# Side-chain changes in a minibinder against a DUF2249 domain-containing protein

The target is a DUF2249 domain-containing protein from Burkholderiales.

Target sequence: MKQTVPSIQLDLRMLAPRERHPLIFSAFGELDIGQRLELISDHDPHLLRSHFQIERPGQFAWDDVERGPHTWRVAITKVAAAADTIASAGYCCGGGCGGGA

Starting binder: SREMYETHARRMRRFIRRFRAGKLTVQQAADATQYGYNFFMDFVRDEGAKLDPEKVRRVTERYQALLAALRRGNPDPEEILRRAQELIEAAEAN

Predicted starting complex, target first:
Amino acid sequence: MKQTVPSIQLDLRMLAPRERHPLIFSAFGELDIGQRLELISDHDPHLLRSHFQIERPGQFAWDDVERGPHTWRVAITKVAAAADTIASAGYCCGGGCGGGA
Amino acid sequence: SREMYETHARRMRRFIRRFRAGKLTVQQAADATQYGYNFFMDFVRDEGAKLDPEKVRRVTERYQALLAALRRGNPDPEEILRRAQELIEAAEAN
Repeated sequence: MKQTVPSIQLDLRMLAPRERHPLIFSAFGELDIGQRLELISDHDPHLLRSHFQIERPGQFAWDDVERGPHTWRVAITKVAAAADTIASAGYCCGGGCGGGA
Repeated sequence: SREMYETHARRMRRFIRRFRAGKLTVQQAADATQYGYNFFMDFVRDEGAKLDPEKVRRVTERYQALLAALRRGNPDPEEILRRAQELIEAAEAN
């Protein structure tokens, strides 16, 4: 059919501010690799993009589908699974690959 | 509420690591800090009656100081890192 790369769409304009952060990150966490979360906003979500760079480094791709001036649409694709608290490669880098870390 | 403060401290440690590695422009760093500050203020709005008002004030001041450092006309990376560390300490203190 369709949905070989299904997406979750969140219209942030329809959410209270306190709901946005947890819903965005919960939805992103539920994505399989290759799936995308699409956001619709009435403001440029550049703050969120920068926050993603800190919280999900190496795990997402950001595509601006529509860049205002009235409506912003962005697609956030999951490109890698969540890593440990250390960067994706760093899990093994402490002097030797192996278990434990 | 302790878990909330720990979340902000962990976020700031990740911020410091990525900023030192040259992975964030100053503008990206300012935007991420503003996002964190907005999330903190939303939490305070919802749960503030149960929070220590002095700790809320200290963490707020550290966020504002970090934002000010990031938004100077000629930002100083050492000041930015110092302010970020001070925010961690305020979030982790009792």

None of these binders has been made or assayed, and all structures and binding effects are predictions.

## Round 1: R11I

Binder Arg11, in helix 1, rests against target His51. Changing it to isoleucine is predicted to be strongly beneficial. Ile11 keeps that contact and adds target Glu55, so a compact hydrophobic side chain probably fits here better than a long, charged one. This variant becomes the template, the design on which further changes are made.

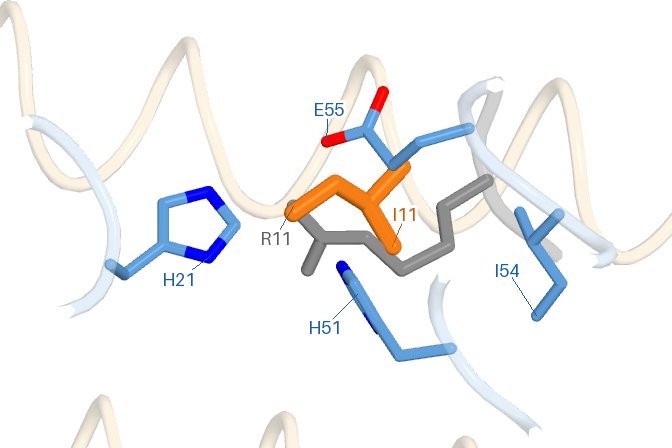
R11I with target His21, His51, Ile54 and Glu55, showing the old side chain in gray, the new in orange and target residues in blue. Dashes in these pictures mark polar contacts in a single prediction; only those that persist from model to model count as bonds in the text.

## Round 2: L24W and D42V

The binder's loop residue Leu24 touches target Ile54, while Asp42 in helix 2 meets target Pro17 and Arg18. Together, the changes are predicted to be strongly deleterious. No reliable pose emerges, and either the added bulk or the lost charge could be responsible.

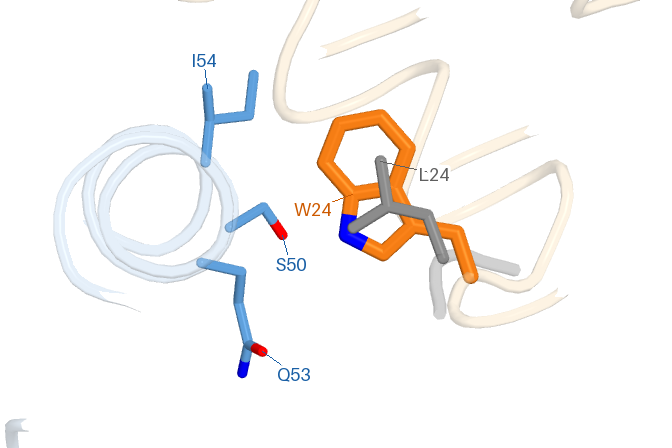
L24W beside target Ser50, Gln53 and Ile54.

## Round 3: R14P

In helix 1, binder Arg14 only grazes target Ile54 and Glu55. Proline here is predicted to be deleterious. Pro14 lies against target Ile54, and binder Gln28 gains a hydrogen bond to target Gln53, but proline's tendency to disrupt helices likely outweighs both.

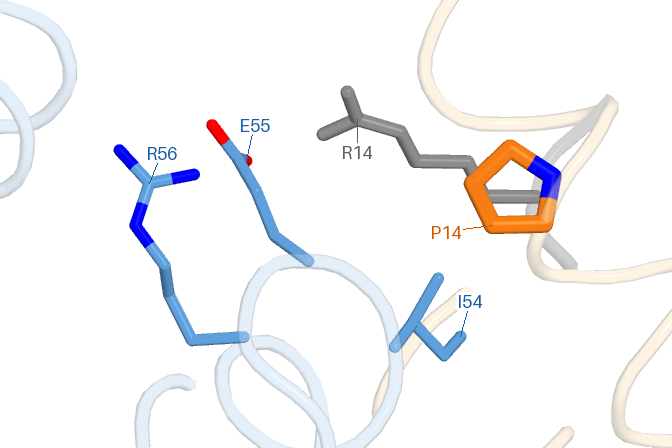
R14P with target Ile54, Glu55 and Arg56.

## Round 4: F15N and N38G

Binder Phe15 in helix 1 leans on target Ile54, and binder Asn38 in helix 2 brushes target Leu47. The pair of changes is predicted to be strongly deleterious, leaving no dependable pose. Asparagine may forfeit hydrophobic packing and glycine may loosen the helix, but their effects cannot be separated.

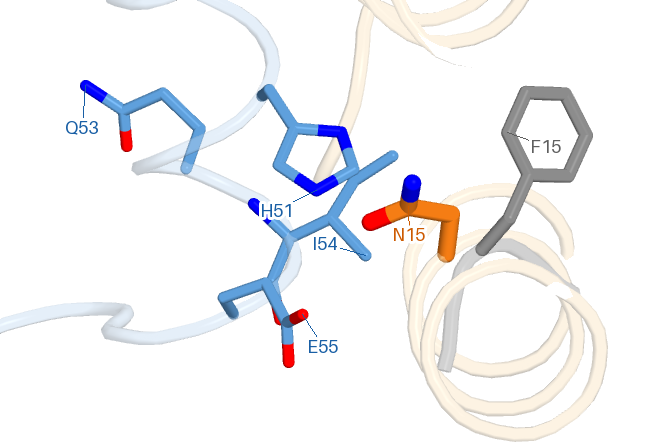
F15N, laid onto the template's pose, with target His51, Gln53, Ile54 and Glu55.

## Round 5: D42E

Binder Asp42 sits against target Pro17 and Arg18. Lengthening it to glutamate is predicted to be deleterious. Glu42 retains only Pro17, while binder Phe39 picks up target Arg18. With the charge unchanged, side-chain reach is the likelier cause.

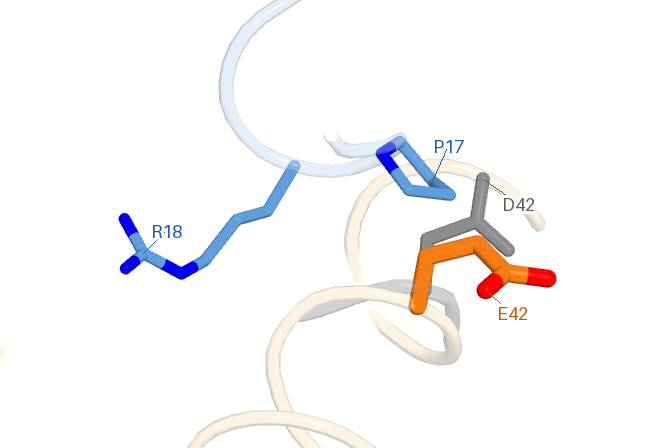
D42E next to target Pro17 and Arg18.

## Round 6: D42E and R45Y

The same Asp42 change now comes with tyrosine for binder Arg45, a helix 2 residue that skims target Pro17. The combination is predicted to be neutral, and the template stays. Glu42 touches target Pro17 and Arg18, Tyr45 has no lasting contact, and binder Glu47 loses its salt bridge to target Arg18. Comparison with round 5 suggests that R45Y offsets D42E, though the contacts do not clearly show how.

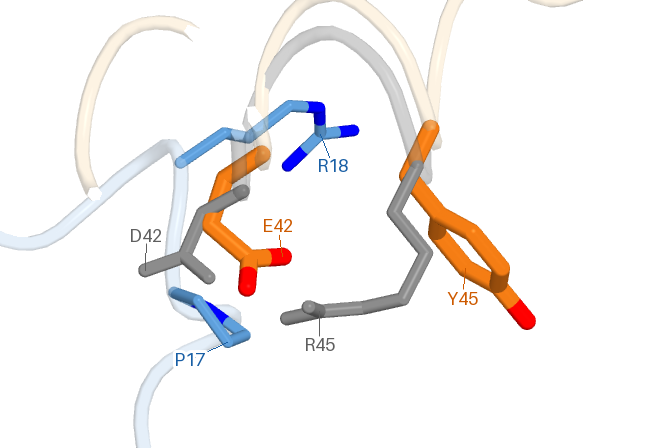
D42E and R45Y with target Pro17 and Arg18.

## Round 7: Y35N

Binder Tyr35, in helix 2, hydrogen-bonds to target His21 and nestles among His21, Leu47, Leu48 and His51. Asparagine in its place is predicted to be strongly deleterious, and the binder can no longer be placed reliably. A short amide presumably cannot both fill this partly hydrophobic site and reach the histidine.

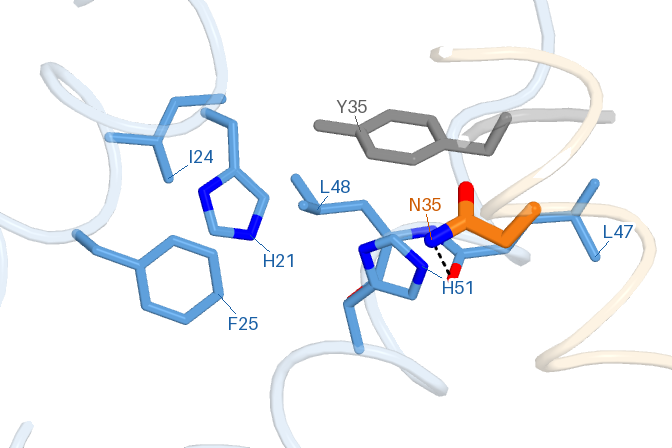
Y35N among target His21, Leu47, Leu48 and His51.

## Round 8: F15D and N38M

This round replaces binder Phe15, which contacts target Ile54, and binder Asn38, at the edge of target Leu47. The result is predicted to be strongly deleterious, with no trustworthy pose. A charge beside Ile54 is a plausible cause, although the methionine may contribute.

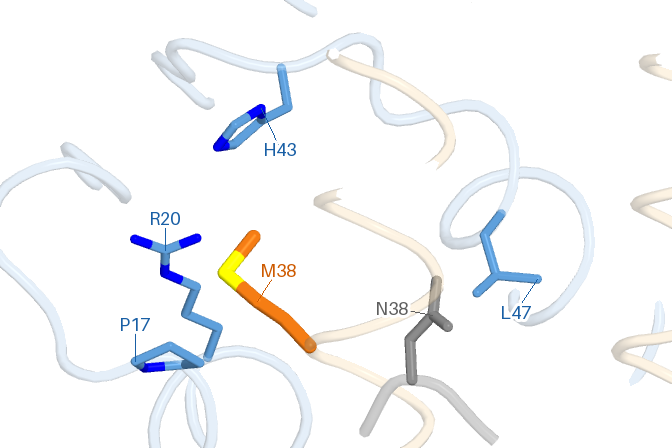
N38M with target Pro17, Arg20, His43 and Leu47.

## Round 9: F39Y

On helix 2, binder Phe39 lies against target His21 and Pro22. Adding a hydroxyl to its ring is predicted to be beneficial. Tyr39 touches the same residues, so the contacts leave the gain unexplained. The template now carries R11I and F39Y.

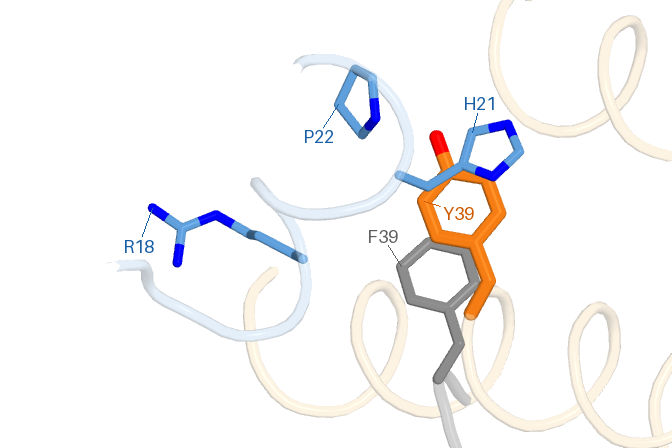
F39Y beside target Arg18, His21 and Pro22.

## Round 10: R18W and D46E

Binder Arg18 in helix 1 hydrogen-bonds to the backbone of target Gln53 and touches target Pro57. Binder Asp46 in helix 2 forms a salt bridge with the target's own Arg18. Changing both is predicted to be strongly deleterious. Glu46 preserves the bridge, but Trp18 keeps only Pro57, and binder Arg10 loses its salt bridge to target Glu55. The missing polar interactions may account for the cost.

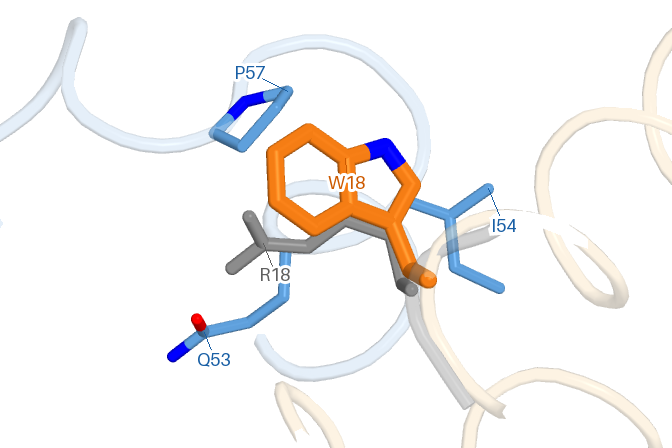
R18W with target Gln53, Ile54 and Pro57.

## Round 11: F15L

Binder Phe15, a partner of target Ile54, now changes alone. Leucine is predicted to be deleterious. It still reaches Ile54, but probably covers it less fully than the ring does. A need for hydrophobic surface would also fit the larger losses in rounds 4 and 8.

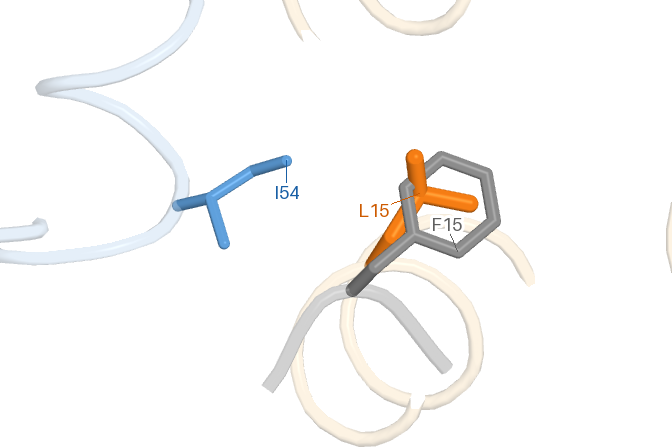
F15L next to target Ile54.

## Round 12: R10K and A32V

Binder Arg10 in helix 1 pairs with target Glu55, and binder Ala32 in helix 2 sits against target Ser50 and Ile54. These changes are predicted to be strongly deleterious. Lys10 makes no stable contact, while Val32 keeps alanine's partners. Target Ile54 loses binder Phe15 and gains binder Arg18, and binder Asp31 hydrogen-bonds to target Ser50. Crowding by valine, the lost salt bridge or both may be at work.

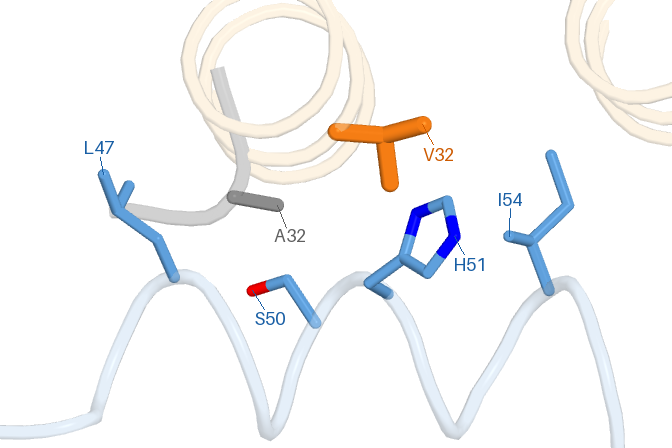
A32V with target Leu47, Ser50, His51 and Ile54.

## Round 13: Y35Q and D42Y

Binder Tyr35 occupies the site between target His21, Leu47, Leu48 and His51, and binder Asp42 adjoins target Pro17 and Arg18. Replacing the two is predicted to be strongly deleterious, and the pose becomes uncertain. Round 7 suggests that losing Tyr35 could suffice.

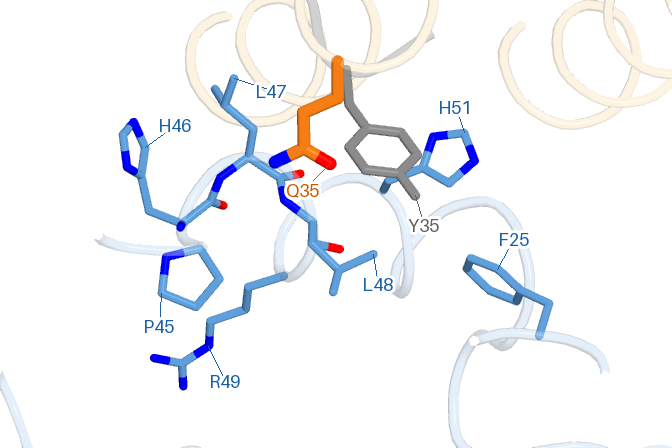
Y35Q, laid onto the template's pose, with target Phe25, Leu47, Leu48 and His51.

## Round 14: D42W

Tryptophan replaces binder Asp42 beside target Pro17 and Arg18. The change is predicted to be deleterious. Trp42 touches both residues, but the bridge from binder Arg10 to target Glu55 disappears. A short acid seems to suit this spot near an arginine better than a longer or bulkier group.

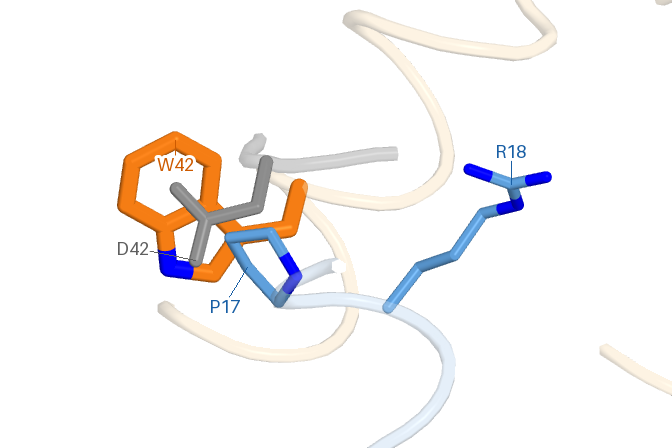
D42W with target Pro17 and Arg18.

## Round 15: A29V

Binder Ala29, in helix 2, has no consistent contact with the target. Valine here is predicted to be strongly deleterious. It grazes target Ile54, and binder Ala32 gains target His51, but binder Arg10 and Asp42 lose target Glu55 and Arg18, respectively. These scattered effects suggest that the branched side chain disturbs how the binder's helices sit.

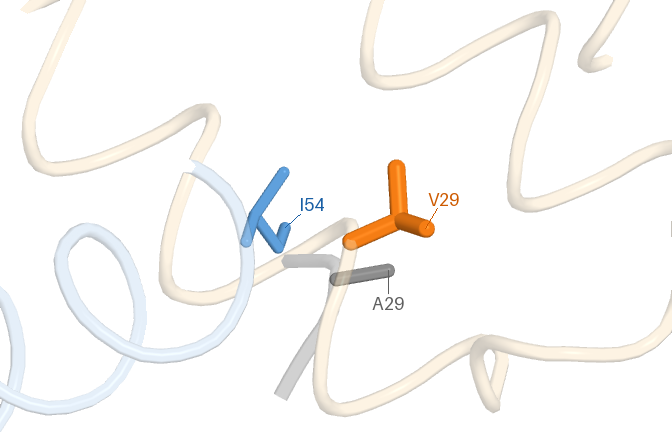
A29V near target Ile54.

## Round 16: R18L and A49P

Binder Arg18 engages the target's Gln53 backbone and Pro57, whereas binder Ala49 in helix 2 has no regular target partner. The double change is predicted to be neutral and is not kept. Leu18 meets target Ile54 and Pro57, binder Ile11 picks up target Glu55, and Pro49 remains unengaged. Hydrophobic packing may compensate for the lost hydrogen bond.

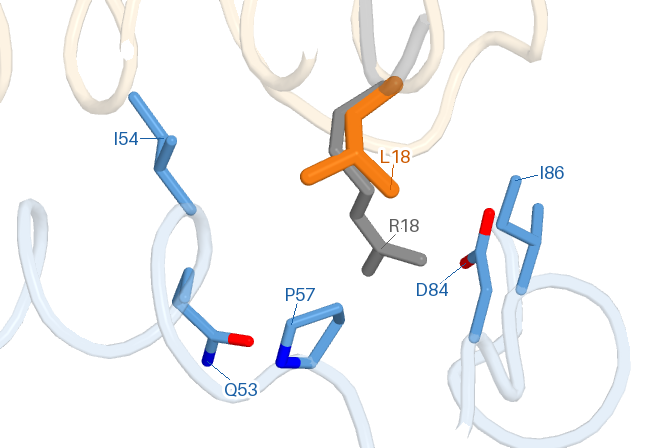
R18L, with the template laid onto the new pose, near target Gln53, Ile54, Pro57, Asp84 and Ile86.

## Round 17: D31A and N38S

Binder Asp31 in helix 2 rests on target Leu47, which binder Asn38 only just reaches. Shortening both is predicted to be strongly deleterious. Ala31 and Ser38 merely brush target Ser50 and Leu47, respectively. Binder Arg10 also loses target Glu55, and binder Asp42 loses target Arg18. Reduced support at Leu47 may loosen the wider interface.

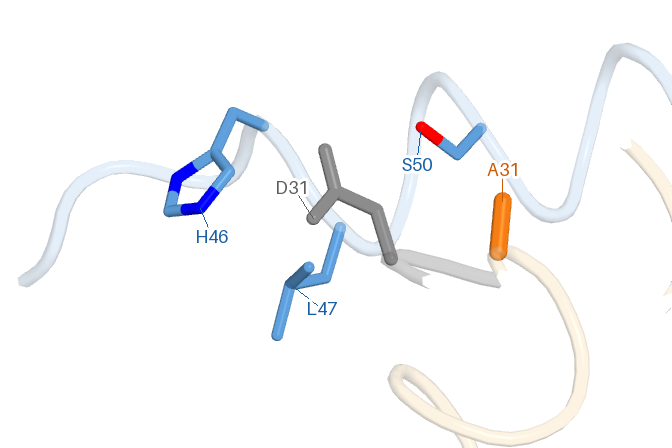
D31A with target His46, Leu47 and Ser50.

## Round 18: T7Y and Y39L

Binder Thr7 in helix 1 makes no persistent target contact, while binder Tyr39 touches target His21 and Pro22. Together, the changes are predicted to be beneficial, and both are kept.

The pose shifts. Tyr7 hydrogen-bonds to target His21, His51 and Glu55 and also touches target Ser88 and Tyr91, while Leu39 meets target His21 and Tyr91. Binder Met4 and His8 engage Tyr91 too, and binder Arg14 hydrogen-bonds to the backbone of target Glu55. In exchange, binder Arg10 loses its bridge to Glu55, and binder Asp42 leaves target Pro17 and Arg18. The smaller leucine may make room for the new tyrosine, but neither change is tested alone.

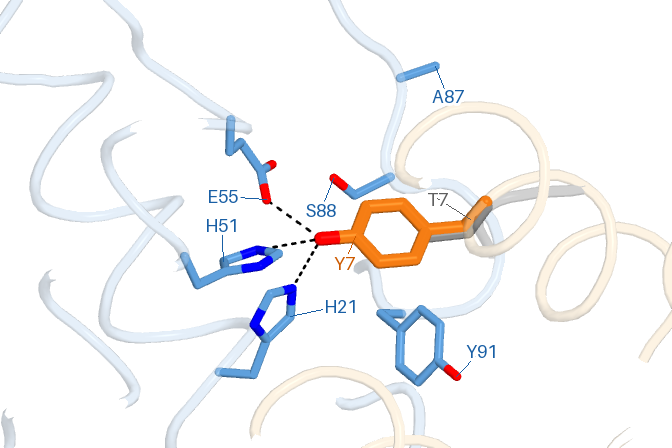
T7Y, with the previous template laid onto the new pose, among target His21, His51, Glu55, Ser88 and Tyr91.

## What the predictions favor

The best design carries T7Y, R11I and F39L relative to the start, a combination predicted to be strongly beneficial, with a confidently modelled interface.

Its sequence: SREMYEYHARIMRRFIRRFRAGKLTVQQAADATQYGYNLFMDFVRDEGAKLDPEKVRRVTERYQALLAALRRGNPDPEEILRRAQELIEAAEAN

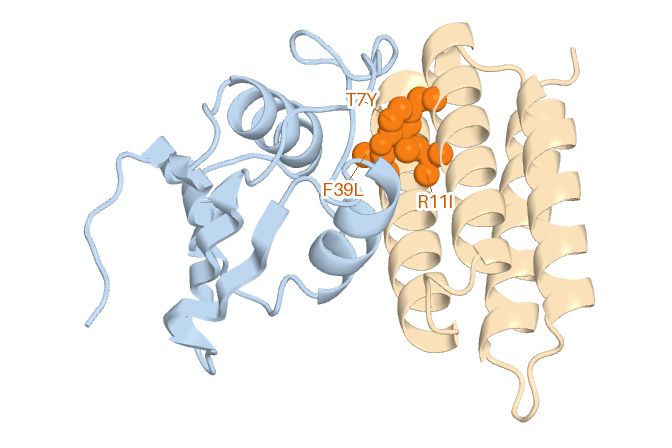
The whole complex, with the target pale blue, the binder pale orange and side chains that differ from the start as orange spheres.

The predictions favor binder Tyr35 in the site formed by target His21, Leu47, Leu48 and His51. Around target Ile54 they favor hydrophobic binder residues, especially Ile11 and Phe15, accompanied by Leu24 and Ala32. Binder Tyr7 and Leu39, as a pair, extend the interface to the target loop bearing Tyr91. At the edges, binder Arg14 and Arg18 hydrogen-bond to the target backbone, although leucine at 18 appears tolerable, and binder Asp46 and Glu47 offer acidic partners to target Arg18.

In the binder, the predictions argue against amides at 35, smaller or polar residues at 15, proline at 14 and valine at 29. Enlarging Asp42 alone is also disfavored, at least in the pose where it touches the target.